Side-chain changes in a minibinder against a SET domain-containing protein

This site on a SET domain-containing protein mixes nonpolar side chains with acidic ones and stretches of loop. A binder must cover leucine, isoleucine and tyrosine surfaces while leaving the nearby charges and backbone groups either paired or open to water.

Target sequence: MAASTSSNQLVSKHEFADVMENTVSGQKSLHANVHFNAEDVICSFDAELTLDHPTYATVQIDDHTHIILKPEFLLYVNHSCSPNVFFNTGSMQLIALTEIQPGDEIVFFYPSAEWDMERPFNCLCGSSNCLKQIKGAAYLPHTVIQQYHLTDFIRRKINNQK

Starting sequence of the 79-residue binder: QPVDQVKETPAERAEYRAGVIRFVRENPGSSKRRQILRYLLSKNGLGEEQEEELARNLSDETFAPLEPWELYTLYRAAQ

The predicted pose of the binder on its target:
């Protein structure tokens, strides 16, 4: 059989995106199913659950505030060192950073919202400027992190380091 | 990291359920309690009007729809 065994399969369909699963690795990802222009508001999001510390799938919004996103499928937005969306935790809106075509993976820069990640990881995003290890904004040189859109929370943390 | 790789033992699952149940019972009026209950309502296909009935009748079945990462997250929220 010459058929490929490494392909994405559909897990679930949502208003503007589909959750896909890589059949080899089992990793899930979120892919646009409509077109967006740069600066479009993709959706609003809310805190489904609020914790004072990070756990699996949380997004940080303040020093001691970490939320589980609503709608829940947003948890499948993976990290990229060359992101196409931004979680604006001040306005609670997901914003397109670039034009996004149907089929494109929706990805954000995790240190744009996470200061000191509980679960650092090795990045496999494949971008030419890949940072390799993702640990949160606290661990990045100022010159590197300033190249990204940052939440008001992270911008405040950076300013307070001085 | 991928939530799908989170594992739990039966003992851990029982511990986490008990911790969440204890928190709901001991913290009336807490905004965290309300968030936990609303999360459980959603996962059980129940409406917000059933919040206090669910709180009174928490059982192992209440947590059955939760993936390991979800239950752990509720447990940590209850710490």
């Amino acid at each position: 059989m010459a058929a490929s065994t490494s392909s994405n399969q559909l897990v679930s369909k949502h208003e503007f995106a589909d959750v896909m699963e890589n059949t080899v690795s089992g990793q899930k990802s979120l892919h646009a199913n409509v077109h967006f222009n740069a600066e479009d508001v993709i959706c609003s999001f809310d805190a489904e659950l609020t914790l004072d510390h990070p756990t699996y799938a949380t997004v940080q919004i303040d020093d001691h505030t970490h939320i589980i996103l609503k709608p829940e499928f947003l948890l499948y937005v993976n990290h990229s060192c060359s992101p196409n969306v931004f979680f604006n935790t001040g306005s609670m809106q997901l914003i397109a950073l670039t034009e996004i075509q149907p089929g494109d993976e929706i990805v954000f820069f995790y240190p744009s919202a996470e200061w000191d990640m509980e679960r650092p990881f090795n990045c496999l995003c494949g971008s030419s400027n890949c940072l390799k290890q993702i640990k949160g904004a606290a661990y990045l040189p100022h010159t590197v992190i300033q190249q990204y859109h940052l939440t008001d929370f992270i911008r405040r943390k950076i300013n307070n380091q001085k | 990291q991928p939530v799908d790789q989170v594992k739990e033992t039966p003992a851990e699952r029982a511990e986490y359920r008990a911790g969440v149940i204890r928190f709901v019972r001991e913290n009336p009026g807490s905004s965290k309690r309300r968030q936990i209950l609303r999360y459980l309502l959603s996962k059980n296909g129940l409406g917000e009007e059933q919040e206090e009935e669910l709180a009174r009748n928490l059982s192992d079945e209440t947590f059955a729809p939760l993936e390991p990462w979800e239950l752990y997250t509720l447990y940590r929220a209850a710490q």

All structures and outcomes were computed, so they describe predicted interface quality and rest on no experiment. The starting binder met the target through its N-terminal loop, helix 2 and helix 5, and served as the first running best.

Step 1. The binder's N-terminal loop received leucine in place of Val6, which had rested against target Tyr56. The modelled interface deteriorated. Leu6 made no lasting contact, suggesting that the longer side chain fitted poorly beside the ring.

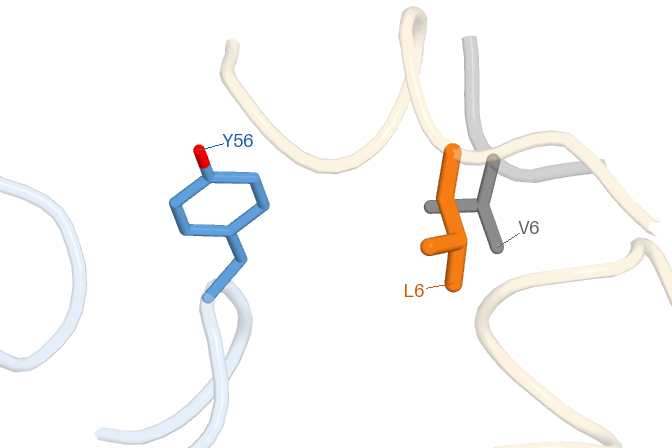
Leucine (orange) in place of binder Val6 (gray), with target Tyr56 in blue. In every panel, a dashed line is a polar contact in that particular model; the text counts only contacts that most of the models share.

Step 2. Alanine was tried in place of the same Val6, next to target Tyr56. The modelled interface held level, and valine was kept. Ala6 still reached Tyr56, so a methyl group apparently sufficed. Elsewhere, binder Tyr72 gained contact with target Glu118, while binder Asp4 lost its salt bridge to target Lys28.

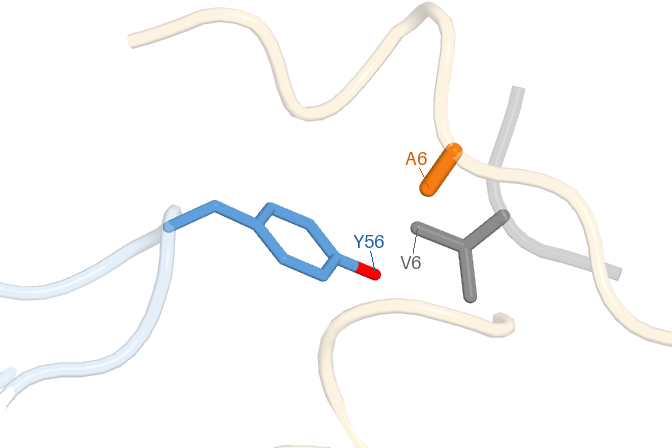
Alanine in place of binder Val6, with target Tyr56.

Step 3. Helix 2 took arginine in place of Tyr39, which had lain against target Glu48. The change was computed to be unfavorable. Arg39 formed salt bridges with target Glu48 and Glu72, and binder Gln1 reached target Tyr56 and Ala57, but binder Leu74 left target Leu49. Charge pairing probably did not repay the lost packing.

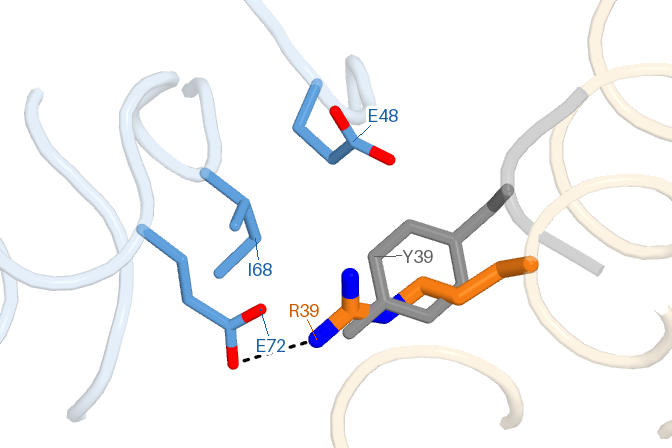
Arginine in place of binder Tyr39, with target Glu48, Ile68 and Glu72.

Step 4. Tyrosine went into helix 5 in place of Thr73, which had nestled against target Leu51 and Ile68. The modelled interface deteriorated sharply. No reliable arrangement of the complex emerged, perhaps because the ring was too large for this space.

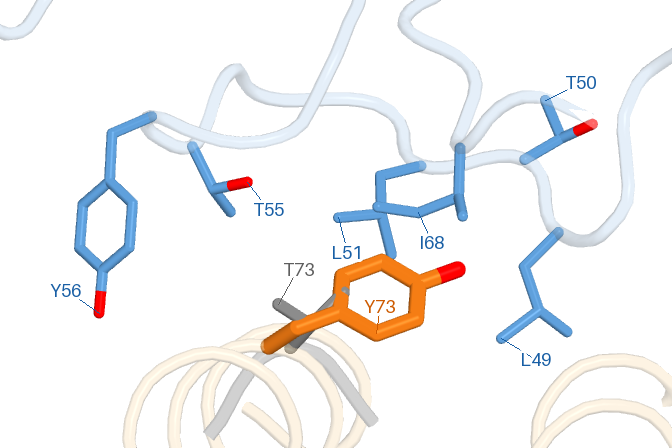
Tyrosine in place of binder Thr73, with target Leu49, Leu51, Tyr56 and Ile68.

Step 5. Glutamine stood in place of binder Tyr39, the neighbor of target Glu48. This was computed to be strongly unfavorable, and the binder's placement became uncertain. Together with the arginine result, it suggested that the aromatic surface mattered.

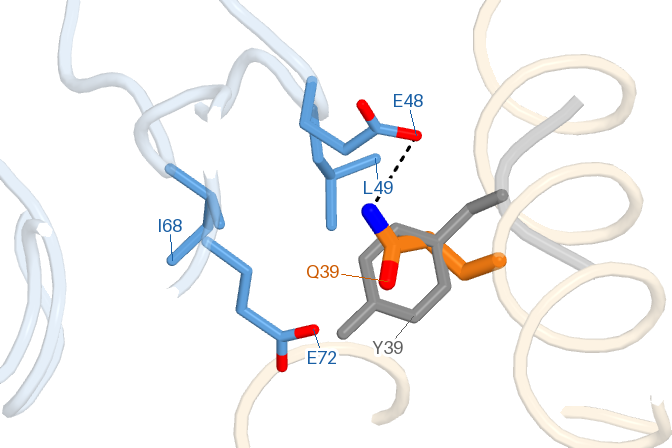
Glutamine in place of binder Tyr39, with target Glu48, Leu49, Ile68 and Glu72.

Step 6. Helix 2 received methionine in place of Lys43, which had formed a salt bridge with target Glu72. The modelled interface deteriorated, leaving no dependable structure to inspect. Methionine has similar reach but no charge, so losing the ion pair was a plausible cause.

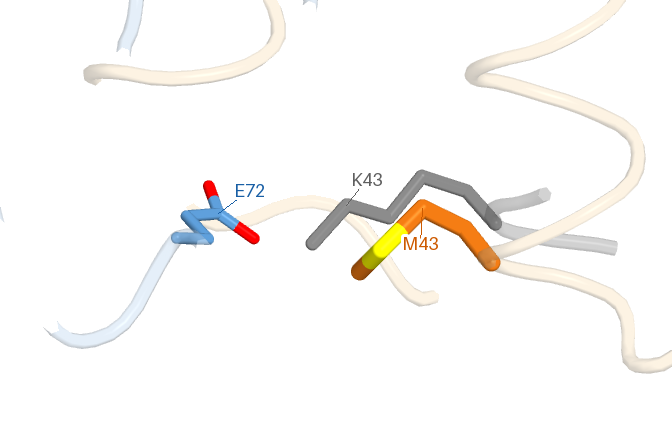
Methionine in place of binder Lys43, with target Glu72.

Step 7. Tyrosine was put in place of Leu74, a helix 5 residue touching target Leu49. The result was computed to be unfavorable. The binder could not be positioned with confidence; a bulkier, partly polar ring may have suited this aliphatic contact poorly.

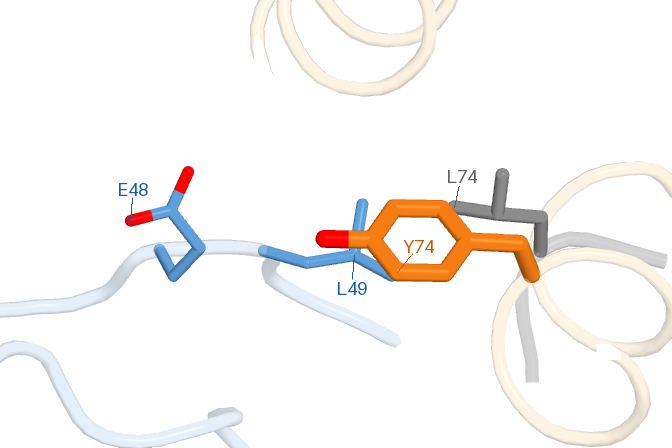
Tyrosine in place of binder Leu74, with target Glu48 and Leu49.

Step 8. The binder's loop took glycine in place of Asp4, which had leaned on target Lys28 and paired with its charge. The modelled interface was about as good as before, and aspartate stayed. Gly4 only grazed target Gly26, while binder Tyr72 gained contact with target Glu118. The salt bridge appeared dispensable.

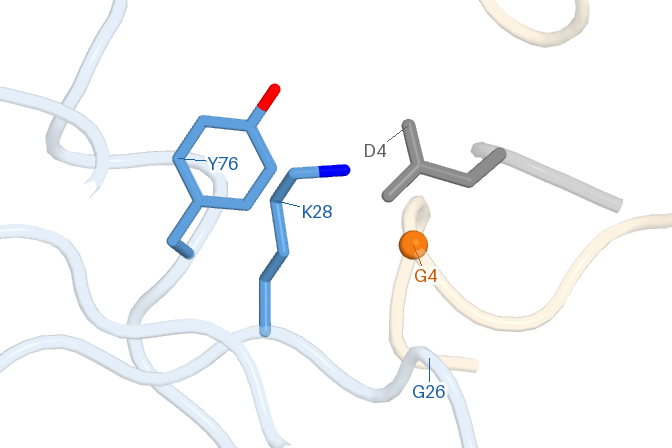
Glycine in place of binder Asp4, with target Gly26, Lys28 and Tyr76.

Step 9. Arginine was introduced in place of binder Lys43, the charge partner of target Glu72. The change was computed to be neutral and was not retained. Arg43 bridged to target Glu48 as well as Glu72, suggesting that positive charge sufficed and the added pairing offered little.

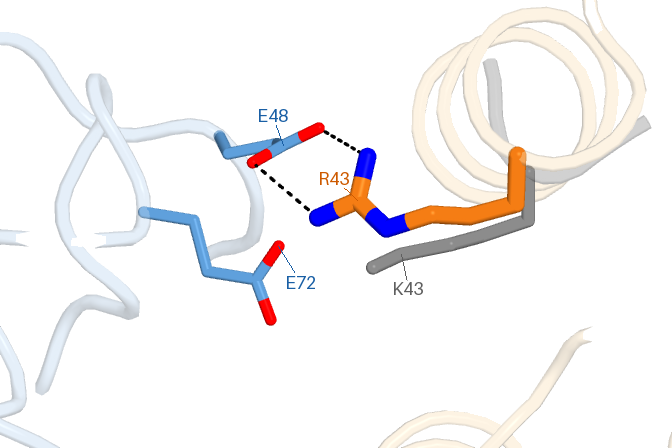
Arginine in place of binder Lys43, with target Glu48 and Glu72.

Step 10. Helix 5 received leucine in place of Ala77, which had touched target Leu51. The modelled interface improved greatly, and this design became the running best. Leu77 had the same partner, but its larger side chain probably shielded more of that nonpolar surface from water.

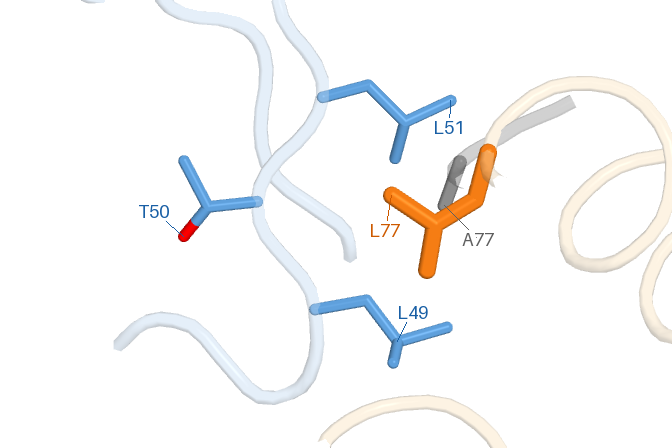
Leucine in place of binder Ala77, with target Leu49, Thr50 and Leu51.

Step 11. With Leu77 present, tyrosine was again tried in place of binder Leu74, which lay against target Leu49. The modelled interface deteriorated severely. Tyr74 kept that contact, and binder Gln1 and Val3 gained contacts with target Val77 and Tyr76, respectively. However, binder Gln35 lost its hydrogen bond to the target Thr50 backbone, and binder Tyr39 left target Glu48 and Leu49. The ring may have crowded helix 2 away.

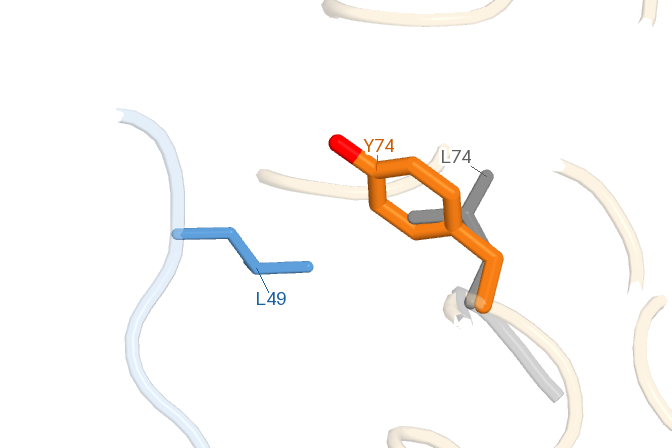
Tyrosine in place of binder Leu74, with target Leu49.

Step 12. The binder took aspartate in place of Pro2, leucine in place of Val3 and alanine in place of Trp69. In the loop, Pro2 had lacked a stable partner and Val3 had touched target Tyr56, Ala57 and Leu75; Trp69, in helix 5, had covered those residues plus Ile68 and Glu72. The combination was computed to be strongly unfavorable. Asp2 merely brushed the target, Leu3 met target Leu75 and Tyr76, and Ala69 retained only Ala57. Binder Tyr72, Leu74 and Arg76 also lost contacts, although binder Tyr39 and Glu67 gained some. Removal of the broad indole ring was a plausible cause, but no change was isolated.

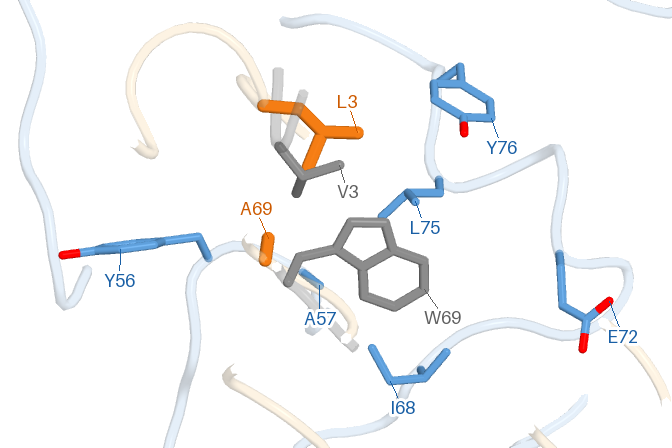
Alanine in place of binder Trp69 and leucine in place of Val3, with target Tyr56, Ala57, Ile68, Leu75 and Tyr76.

Step 13. Asparagine went in place of binder Asp4, which had held target Lys28 through packing, a salt bridge and a hydrogen bond to its backbone. The modelled interface neither improved nor deteriorated appreciably, and the running best stood. Asn4 lost only the salt bridge, touched target Gln27 and hydrogen-bonded to target Asn78, again implying that the charge was unnecessary.

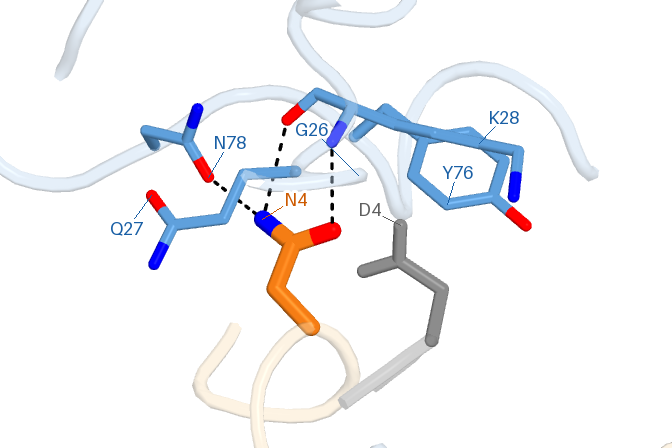
Asparagine in place of binder Asp4, with target Gln27, Lys28 and Asn78.

Step 14. Helix 5 took valine in place of Thr73, which sat against target Leu51 and Ile68. The change was computed to be favorable and joined Leu77 in the running best. Val73 kept both partners. Valine resembles threonine in shape, with a methyl for the hydroxyl, so it likely matched this nonpolar patch without tyrosine's bulk.

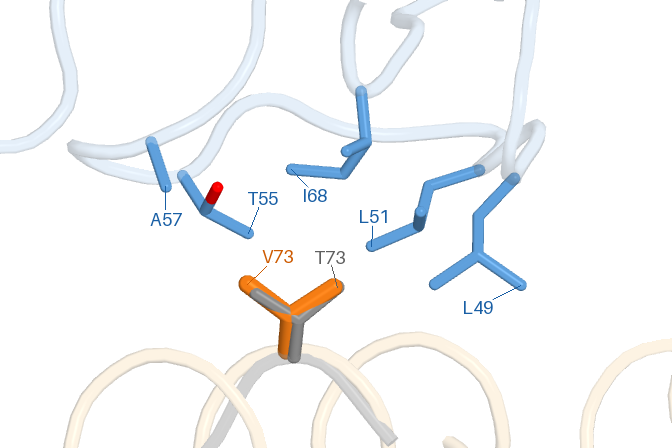
Valine in place of binder Thr73, with target Leu49, Leu51 and Ile68.

Step 15. Isoleucine was tried in place of binder Asp4, then touching target Gln27 and Lys28 and hydrogen-bonded to the latter's backbone. The computed effect was negligible, and the change was set aside. Ile4 only skimmed Gln27, and binder Val3 lost contact with target Tyr76. Those contacts seemed to contribute little.

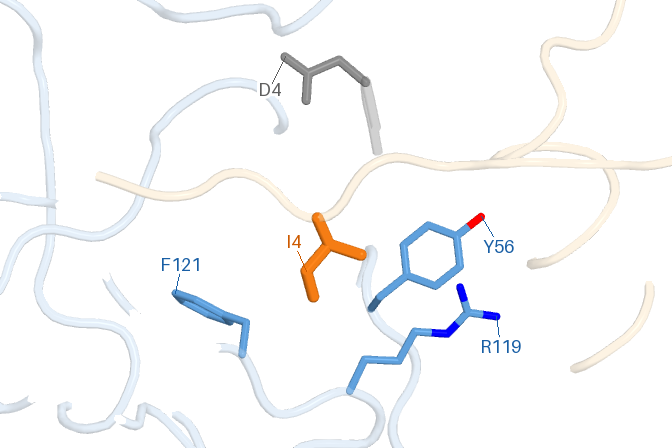
Isoleucine in place of binder Asp4, with the old binder overlaid on the new pose and target Tyr56, Arg119 and Phe121 shown.

Step 16. Helix 2 received serine in place of Arg34, which had no consistent target contact. The modelled interface held steady, and arginine remained. Ser34 likewise found no partner, as expected for a position outside the interface.

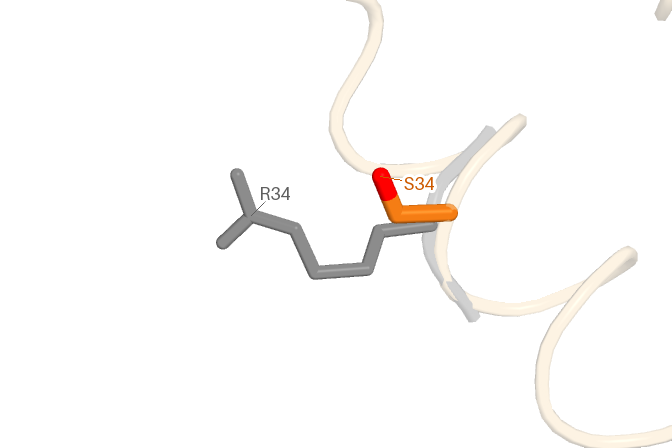
Serine in place of binder Arg34, with no target residue near enough to draw.

Step 17. Tyrosine stood in place of binder Lys43, still paired with target Glu72. The modelled interface deteriorated. Binder Tyr43 and Tyr39 both hydrogen-bonded to Glu72, while binder Arg76 lost its packing against target His53. Neutral hydrogen bonds apparently could not replace the charge of lysine or arginine.

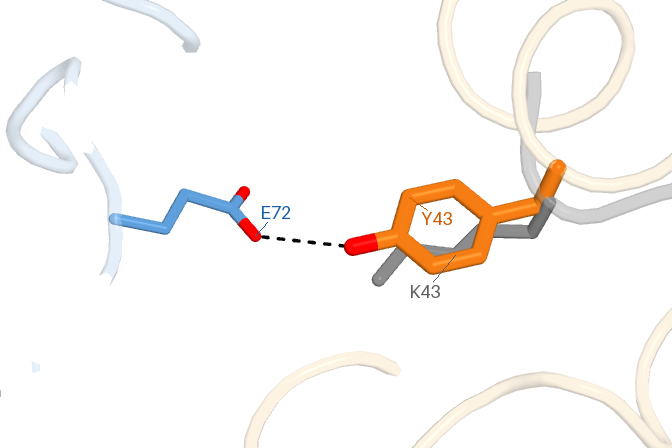
Tyrosine in place of binder Lys43, with target Glu72.

Step 18. The binder took arginine in place of Gln1, serine in place of Asp4 and valine in place of Pro68. Gln1 had touched target Asn78 and Phe121, Asp4 had engaged target Gln27 and Lys28, and Pro68, in helix 5, had grazed target Tyr56. The modelled interface improved, and all three changes entered the running best. Arg1 lay against target Leu75 and Tyr110, formed a salt bridge with target Glu114 and hydrogen-bonded to the target Thr58 backbone. Its own backbone bonded to target Asn78 and Tyr110 and to the backbones of target Leu75 and Val77. Ser4 hydrogen-bonded to the target Gly26 backbone, binder Gln5 reached target Gln27, and Val68 remained marginal. Arg1 may have anchored the terminus, but its contribution was not isolated.

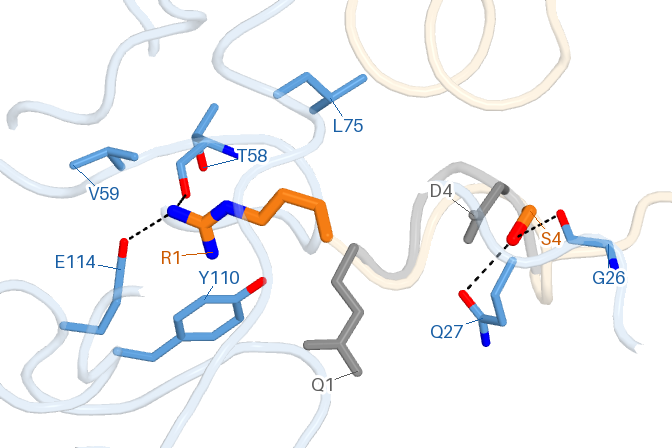
Arginine in place of binder Gln1 and serine in place of Asp4, with target Gly26, Thr58, Leu75, Tyr110 and Glu114.

The best design overall came from step 18 and carried Arg1, Ser4, Val68, Val73 and Leu77. Its interface was predicted with confidence and computed to be far better than the starting one.

Final sequence: RPVSQVKETPAERAEYRAGVIRFVRENPGSSKRRQILRYLLSKNGLGEEQEEELARNLSDETFAPLEVWELYVLYRLAQ

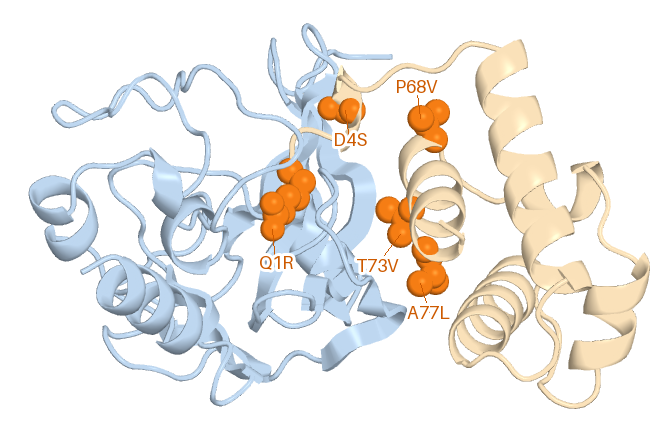
The final complex, with the target pale blue, the binder pale orange and side chains that differ from the start as orange spheres.

The predictions favor aliphatic side chains on helix 5 over target Leu49, Leu51 and Ile68: compact valine at binder position 73 and leucine at 74 and 77. They also favor tyrosine at binder position 39 and a positive charge at 43, facing target Glu72. Binder Trp69 and Val3 covered target Tyr56 and Leu75, and binder Arg1 paired with target Glu114, though support for these came only from combined changes. Binder Gln35, Tyr72 and Arg76 supplied polar contacts but were never varied. Binder position 4 was permissive, 34 tolerated serine, and 6 accepted valine or alanine. The predictions disfavor leucine at 6, arginine or glutamine at 39, uncharged side chains at 43, and bulky tyrosine at 73 or 74.